A binder at this site on HsaB, the reductase subunit of a flavin-dependent monooxygenase from Alphaproteobacteria, faces mixed chemistry. It must cover exposed tryptophan, alanine and proline side chains while accommodating the arginines, lysines and polar loops around them. The structures and binding outcomes here all come from computation, and none has been measured.

Target sequence: MLDNVPFDPRALRNAFGRFASGITVVSLTDDQDRPTGVTVSSFSSLSLDPPLCLFSLGKTQASRKWIESGAGFNVNILGHGQSAAAWQFAKPLEDKFEGLDWFPGRNGLPVIAGALCHFECTKWNLYDGGDHVIVVGHIEHFIEGDGDPLVFYRGKMATVAE

Starting binder, a 91-residue minibinder: GLEELLEALEELLSEMKANGGRGLSELEARRLRLIEPEDLGNPETLDEVYQLGREAAREDPEVAARARRAERALEAFIRDEEREARRRRRR

Predicted structure:
């Protein structure tokens, strides 16, 4: 007989939090062509040839359906002065961009003004990841900006120190 | 501020857990059980909590009331964050 001892989910989550990350907003349009987005801390580079990036979304996240059904999305790397933008997308409102400064990218999808960098992506592939979906984007265009990052570490927003 | 937001979210989370996640799918109920108060500092988790609350509110007026309170607290918190960011930029 094999015994399985489940991980304590709190302990595992805390262990994941030891890995500092940036914060991004994935921006796109909903089924009524309204600007929308989701804040994620799971963004990663993947490949230079072809140029790919990835992030994951919880399967219970409402924005997942528009990522899965849409033709593309933008990834916006947030600067340390943009913590309000990171929280904005947690609002359960129809207009998640209310009060944010944004403009359309080359792909016509929303770009968060003042981001450190943004990537304009088409959907490359989706993979099952347990309670998440892994979204892989093909990078069609990107623009770099300046500034220090908004950092996520051990469940808290932070910035880099000198 | 942040304390008012966290209190409102903890009340929402507690209410949903007290009714066993009624109105939620099996996947949603399993996710709810994994969310703890210390996770509420993560915007991605807040997004999930509000979505779960919206689903549960269909069958539970107490959840609906707490969700609306938490929404107002978040809006106030964001306004505070924007004011702080502007003050720092003037320096």
């Amino acid at each position: 007989m094999l015994d399985n001892v489940p991980f304590d989910p709190r302990a595992l989550r805390n262990a994941f939090g030891r890995f500092a990350s940036g914060i991004t907003v994935v921006s796109l349009t909903d089924d009524q062509d309204r600007p929308t987005g989701v804040t994620v801390s799971s963004f990663s580079s993947l490949s230079l040839d072809p140029p790919l990036c990835l992030f994951s979304l919880g399967k219970t996240q409402a924005s997942r359906k528009w990522i899965e059904s849409g033709a593309g999305f933008n990834v916006n790397i947030l600067g340390h002065g943009q913590s309000a933008a990171a929280w904005q997308f947690a609002k359960p409102l129809e207009d998640k961009f209310e009060g944010l400064d944004w403009f359309p990218g080359r792909n016509g999808l929303p770009v968060i003004a003042g981001a450190l960098c943004h990537f304009e992506c088409t959907k490359w592939n989706l993979y099952d990841g347990g309670d998440h979906v892994i979204v892989v984007g093909h990078i069609e265009h990107f623009i770099e900006g300046d500034g220090d990052p908004l950092v996520f570490y051990r469940g808290k927003m932070a910035t880099v120190a000198e | 501020g942040l304390e008012e937001l966290l209190e409102a979210l903890e009340e929402l989370l507690s209410e949903m857990k007290a009714n066993g996640g009624r109105g939620l799918s099996e996947l949603e109920a399993r996710r709810l059980r994994l969310i703890e108060p210390e996770d509420l500092g993560n915007p991605e988790t807040l997004d999930e909590v509000y979505q779960l609350g919206r689903e549960a509110a269909r069958e539970d007026p107490e959840v609906a009331a707490r969700a609306r309170r938490a929404e107002r607290a978040l809006e106030a918190f964001i306004r505070d964050e924007e004011r702080e960011a502007r003050r720092r930029r003037r320096r």

Every mutation is in the binder. Each trial is made from, and compared with, the working design, meaning the best so far.

## Trial 1: Leu52Phe

Leu52, in helix 3, has no steady contact with the target. With Leu52Phe, predicted binding is much stronger, and this becomes the working design. The ring lies against target Thr60, whose backbone gains a hydrogen bond from binder Gln51. The larger side chain probably covers surface that leucine cannot reach.

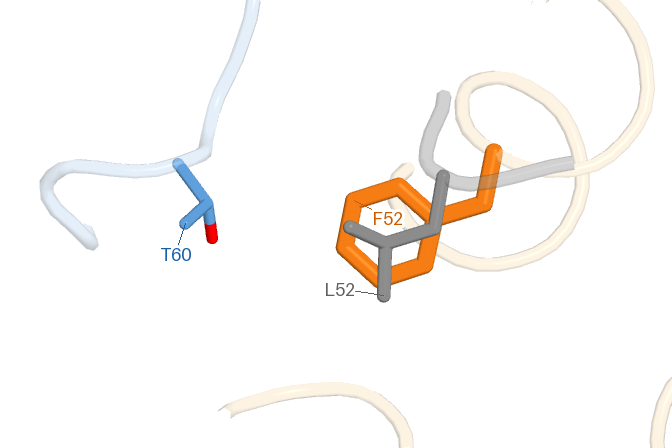
Leu52Phe beside target Thr60, with the old side chain gray, the new one orange and target residues blue. Throughout, dashed lines are the polar contacts of just the one model drawn; the text follows the consensus of the predictions, so the two can differ.

## Trial 2: Tyr50Phe

Tyr50, also in helix 3, rests on target Ala90 and Pro92. Tyr50Phe improves the modelled interface and is carried forward. Phenylalanine keeps the Pro92 contact, though not Ala90. Tyrosine's hydroxyl has no evident partner on the target, so removing it may suit this nonpolar patch.

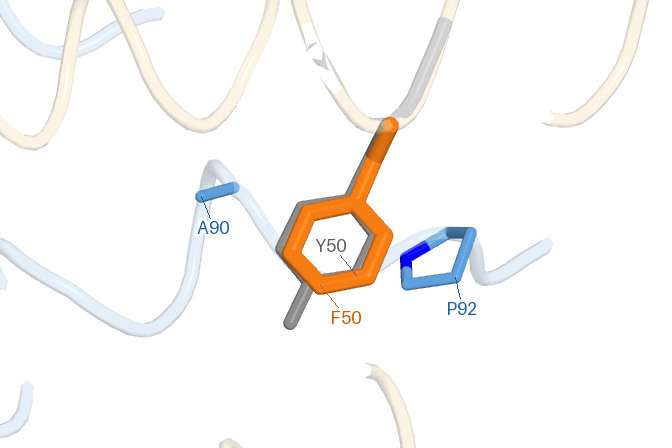
Tyr50Phe with target Ala90 and Pro92.

## Trial 3: Ile78Lys

Ile78, in helix 4, sits against target Ala84, Trp87 and Lys91. Predicted affinity falls sharply with Ile78Lys, which is rejected. The lysine hydrogen-bonds to target Gln88, but leaves Trp87 and brings its positive charge near Lys91. Lost hydrophobic packing and repulsion likely outweigh the new bond.

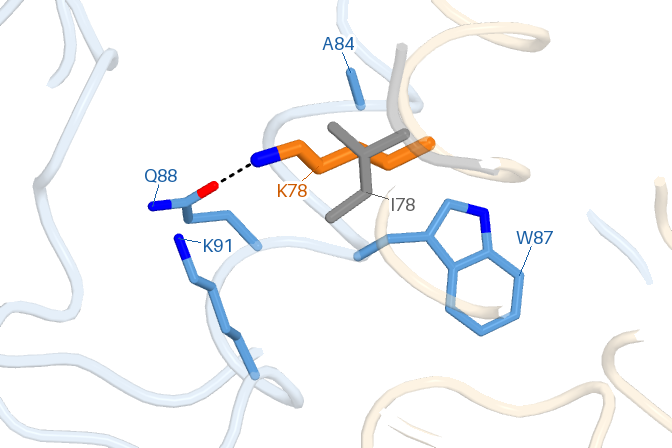
Ile78Lys with target Ala84, Trp87, Gln88 and Lys91.

## Trial 4: Glu36Asn + Leu40Asn

In the binder's loop, Glu36 grazes target Arg10 and Arg13, and Leu40 grazes target Trp87. Glu36Asn + Leu40Asn underperforms in silico and is dropped. Asn36 touches Arg10, while Asn40 stays marginal at Trp87. These contacts explain little, and neither mutation can be blamed alone.

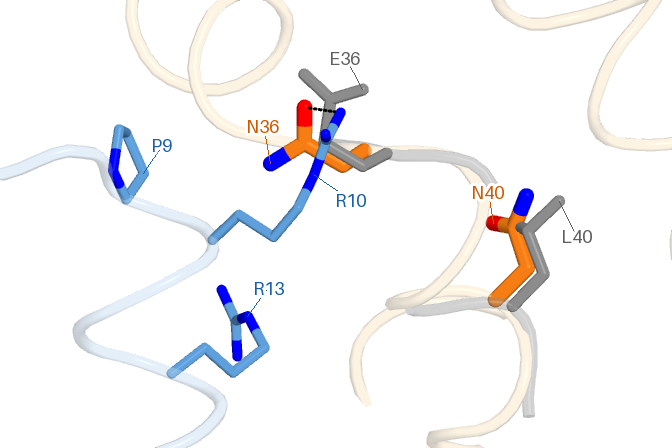
Glu36Asn + Leu40Asn with target Pro9, Arg10 and Arg13.

## Trial 5: Glu36Phe + Glu75Met

Glu36 lightly touches the same target arginines, and Glu75 in helix 4 brushes target Lys91. Glu36Phe + Glu75Met leaves predicted binding about the same, so the working design stands. Phe36 meets target Pro9 and Arg10, and Met75 leans on Lys91. Those gains may be offset elsewhere, since binder Asp47 loses its salt bridge to target Lys96, and binder Phe50 and Arg54 leave target Pro92.

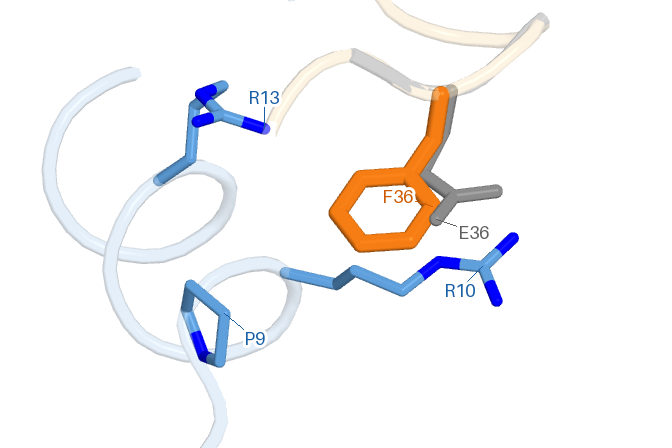
Glu36Phe with target Pro9, Arg10 and Arg13.

## Trial 6: Leu34Gln + Leu46Ala

Leu34, in helix 2, contacts target Leu2 and Pro9 and makes a backbone hydrogen bond to target Arg13. Leu46, in helix 3, lies against target Trp87. Predicted affinity rises with Leu34Gln + Leu46Ala, and both join the working design.

Gln34 keeps only the backbone bond, and Ala46 still touches Trp87. Binder Leu5 now reaches Trp87 too, and Phe50 regains target Ala90. The smaller residue at 46 may let its neighbors settle closer, but the credit belongs to the pair.

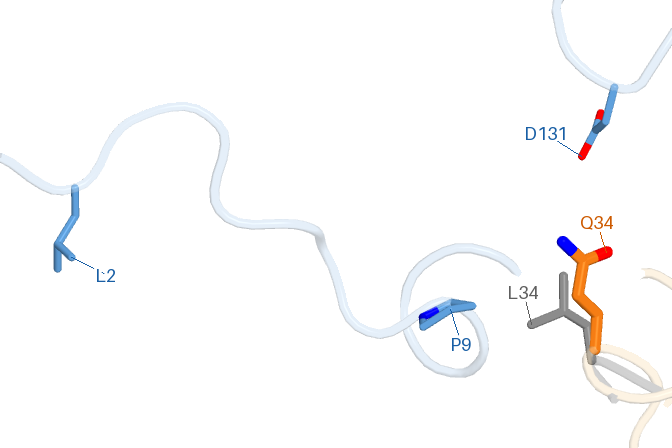
Leu34Gln with target Leu2, Pro9 and Asp131.

## Trial 7: Phe77Asn + Arg88Ala

In helix 4, Phe77 contacts target Trp87 and Arg88 skims target His80. The modelled interface holds level with Phe77Asn + Arg88Ala, and neither is kept. Asn77 hardly reaches Trp87, and Ala88 has no steady contact. Binder Leu2 moves against Trp87, perhaps compensating for the missing ring.

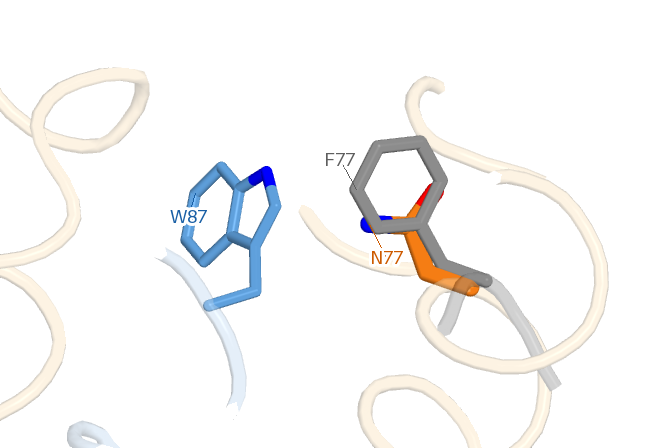
Phe77Asn with target Trp87.

## Trial 8: Leu2Phe

Binder Leu2, in helix 1, only brushes target Trp87. Leu2Phe performs about equally in silico and is not adopted. The ring does settle on Trp87, but binder Phe50 and Glu71 lose target Pro92, which may cancel the gain.

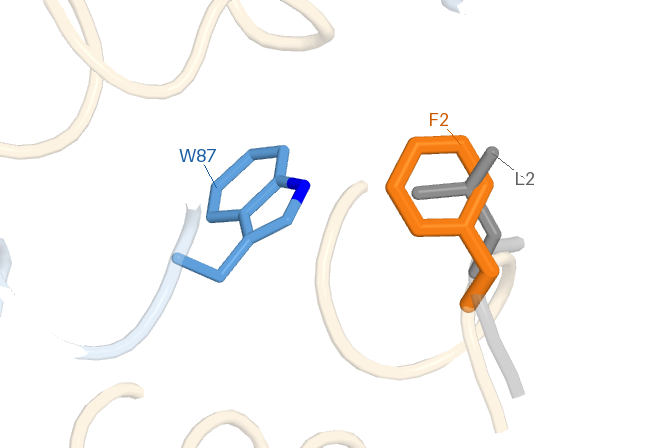
Leu2Phe with target Trp87.

## Trial 9: Leu74Trp

Leu74, in helix 4, nestles among target Trp87, Ala90 and Lys91. With Leu74Trp the modelled interface deteriorates badly, and leucine stays. The indole hydrogen-bonds to the Trp87 backbone and contacts target Gln88 and Lys91, but misses Ala90. Binder Ile78 loses Lys91, and binder Glu44 loses its bond to the target Ser41 backbone. The ring is probably too bulky, shifting the binder.

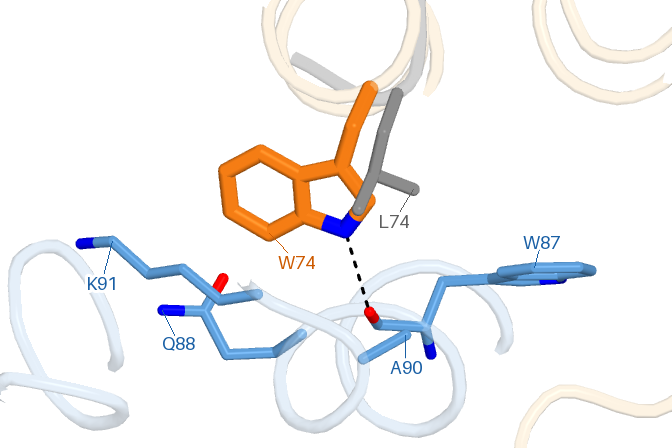
Leu74Trp with target Trp87, Gln88, Ala90 and Lys91.

## Trial 10: Pro43Arg

Pro43, at the start of helix 3, fits against target Thr39, Ala86, Trp87 and Met157. Predicted binding is far weaker with Pro43Arg, which is discarded. Arginine hydrogen-bonds to the Ala86 backbone but loses Thr39. Binder Asn42 leaves target Phe152, and the salt bridge from Asp47 to target Lys96 breaks. A long, charged chain seems ill suited to this largely nonpolar hollow, and proline may also help start the helix.

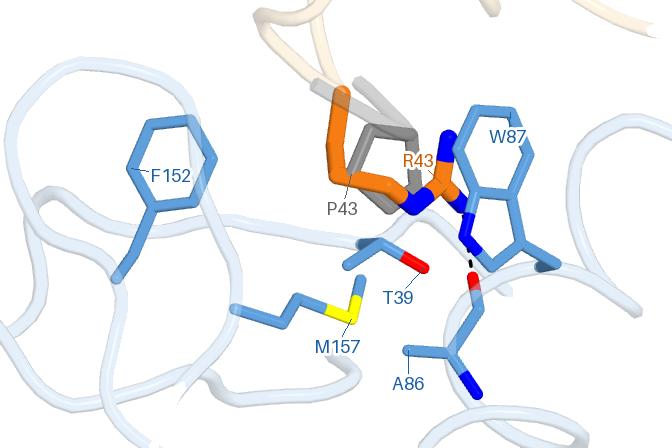
Pro43Arg with target Thr39, Ala86, Trp87, Phe152 and Met157.

## Trial 11: Glu48Arg + Leu74Phe

Glu48, in helix 3, hydrogen-bonds to target Thr60, while Leu74 contacts target Trp87, Ala90 and Lys91. Glu48Arg + Leu74Phe underperforms by a wide margin in silico and is set aside. Arg48 loses the hydrogen bond. Phe74 keeps leucine's partners and adds target Gln88, yet binder Glu44 again loses its bond to target Ser41. That echo of Leu74Trp suggests crowding, although either mutation could be responsible.

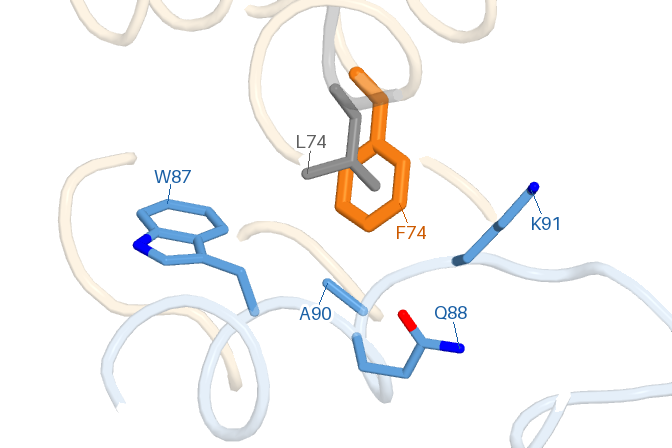
Leu74Phe with target Trp87, Gln88, Ala90 and Lys91.

## Trial 12: Leu27Glu + Ala46Val

Leu27, in helix 2, lies along target Lys59 and Thr60, and Ala46 touches target Trp87. Predicted affinity is essentially unchanged by Leu27Glu + Ala46Val, so neither is retained. Glu27 keeps only Thr60. Val46 adds target Ala90 as binder Phe50 loses it, apparently just an exchange of contacts.

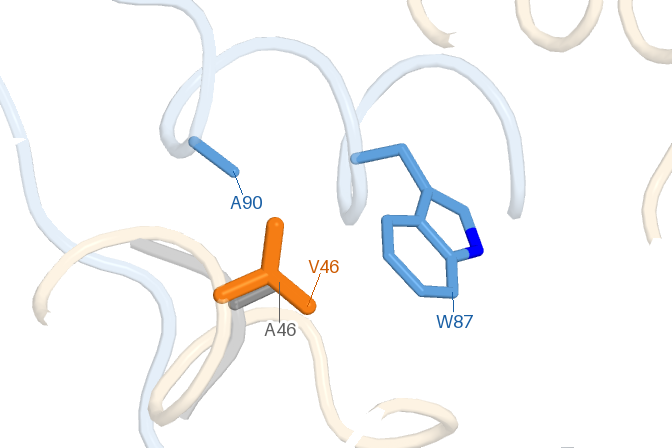
Ala46Val with target Trp87 and Ala90.

## Trial 13: Glu28Met

Glu28, in helix 2, rests against target Thr60. Glu28Met makes no clear difference to predicted binding and is not kept. Methionine makes the same contact, suggesting that it does not depend on charge.

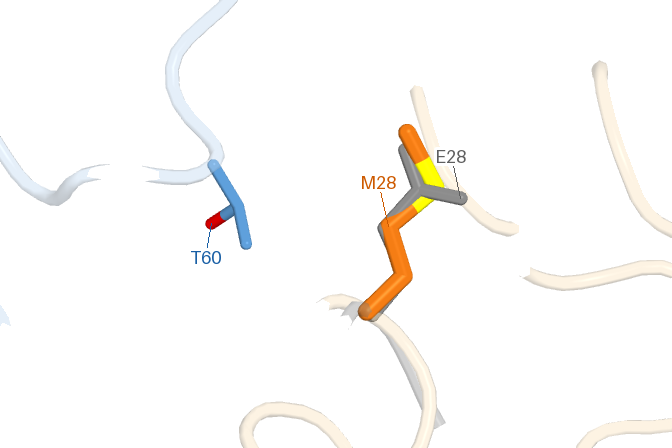
Glu28Met with target Thr60.

## Trial 14: Leu2Tyr

Binder Leu2 remains at the fringe of target Trp87. With Leu2Tyr the modelled interface is much as before, and leucine remains. Tyrosine also only skims Trp87. Together with Leu2Phe, this suggests that a ring here offers no net benefit.

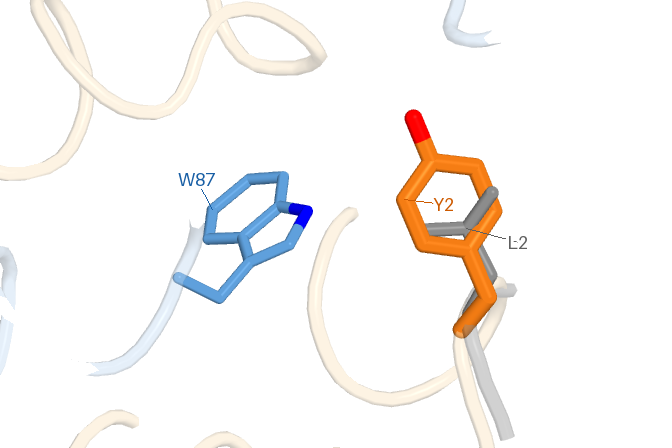
Leu2Tyr with target Trp87.

## Trial 15: Leu5Met

Leu5, in helix 1, contacts target Trp87. Leu5Met roughly matches the working design in silico and does not replace it. Methionine preserves the contact, so either flexible hydrophobic side chain seems adequate.

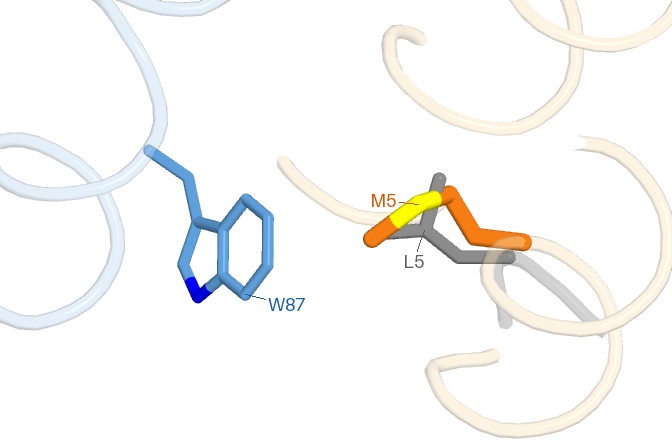
Leu5Met with target Trp87.

## Trial 16: Gln51Arg

Gln51, in helix 3, hydrogen-bonds to the backbones of target Thr60 and Ala62 and leans on Ala62. Predicted affinity holds steady with Gln51Arg, which is not taken up. Arginine keeps the Thr60 bond and the Ala62 packing, which appear sufficient without the Ala62 bond.

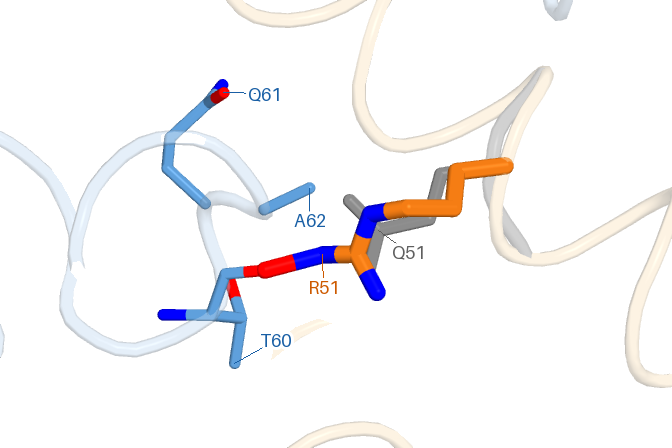
Gln51Arg with target Thr60, Gln61 and Ala62.

## Trial 17: Glu71Asp + Arg88Ala

In helix 4, Glu71 touches target Pro92 and Arg88 grazes target His80. Glu71Asp + Arg88Ala leaves predicted binding about level and is not carried forward. Asp71 still reaches Pro92, and Ala88 has no steady contact. Binder Arg54 gains a bond to the target Ala90 backbone, possibly balancing the loss of Asp47's salt bridge and Phe50's Pro92 contact.

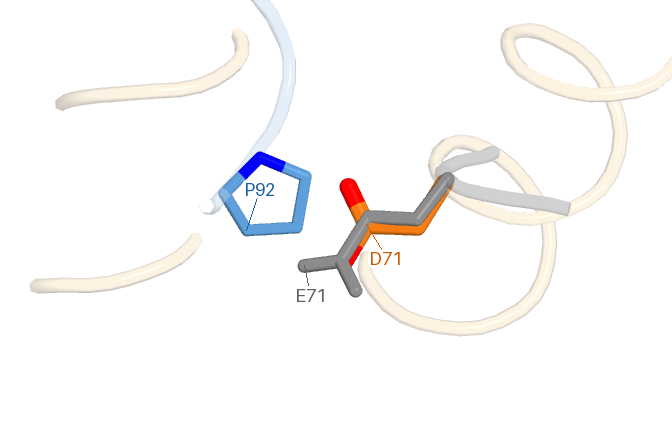
Glu71Asp with target Pro92.

## What this target wants

The best design overall carries Leu34Gln + Leu46Ala + Tyr50Phe + Leu52Phe. Its predicted binding is far stronger than the starting binder's, and its interface is modelled with confidence.

Final sequence: GLEELLEALEELLSEMKANGGRGLSELEARRLRQIEPEDLGNPETADEVFQFGREAAREDPEVAARARRAERALEAFIRDEEREARRRRRR

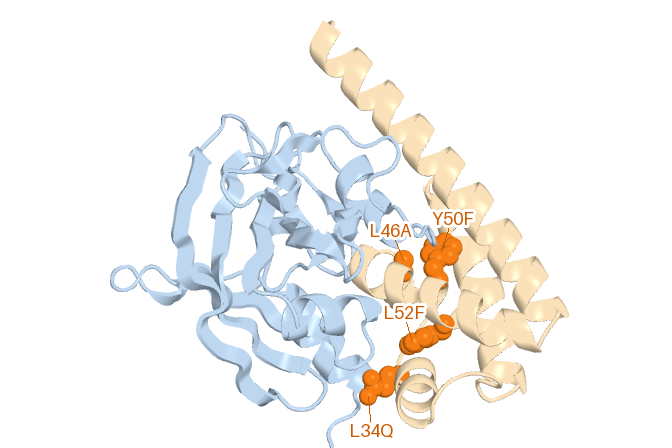
The final complex, with the target pale blue, the binder pale orange and side chains that differ from the start as orange spheres.

The predictions favor close-fitting nonpolar side chains around target Trp87, Ala90 and Lys91: proline at binder position 43, leucine at 74 and isoleucine at 78. They also favor phenylalanine at 52, against target Thr60, and at 50, against target Pro92. Alanine at 46 is favored together with glutamine at 34, and valine at 46 appears tolerated.

Around this core, the model retains hydrogen bonds from binder Glu44 to target Ser41, and from binder Glu48 and Gln51 to the target Thr60 loop. Binder Asp39 forms a salt bridge with target Arg13. Binder positions 2, 5, 28 and 51 accept the alternatives tried without predicted gain.

The predictions argue against long, positively charged side chains at 43 and 78 and against tryptophan at 74. They also disfavor the pairs Glu48Arg + Leu74Phe and Glu36Asn + Leu40Asn. In these models, a new hydrogen bond does not make up for disturbing the fit around target Trp87.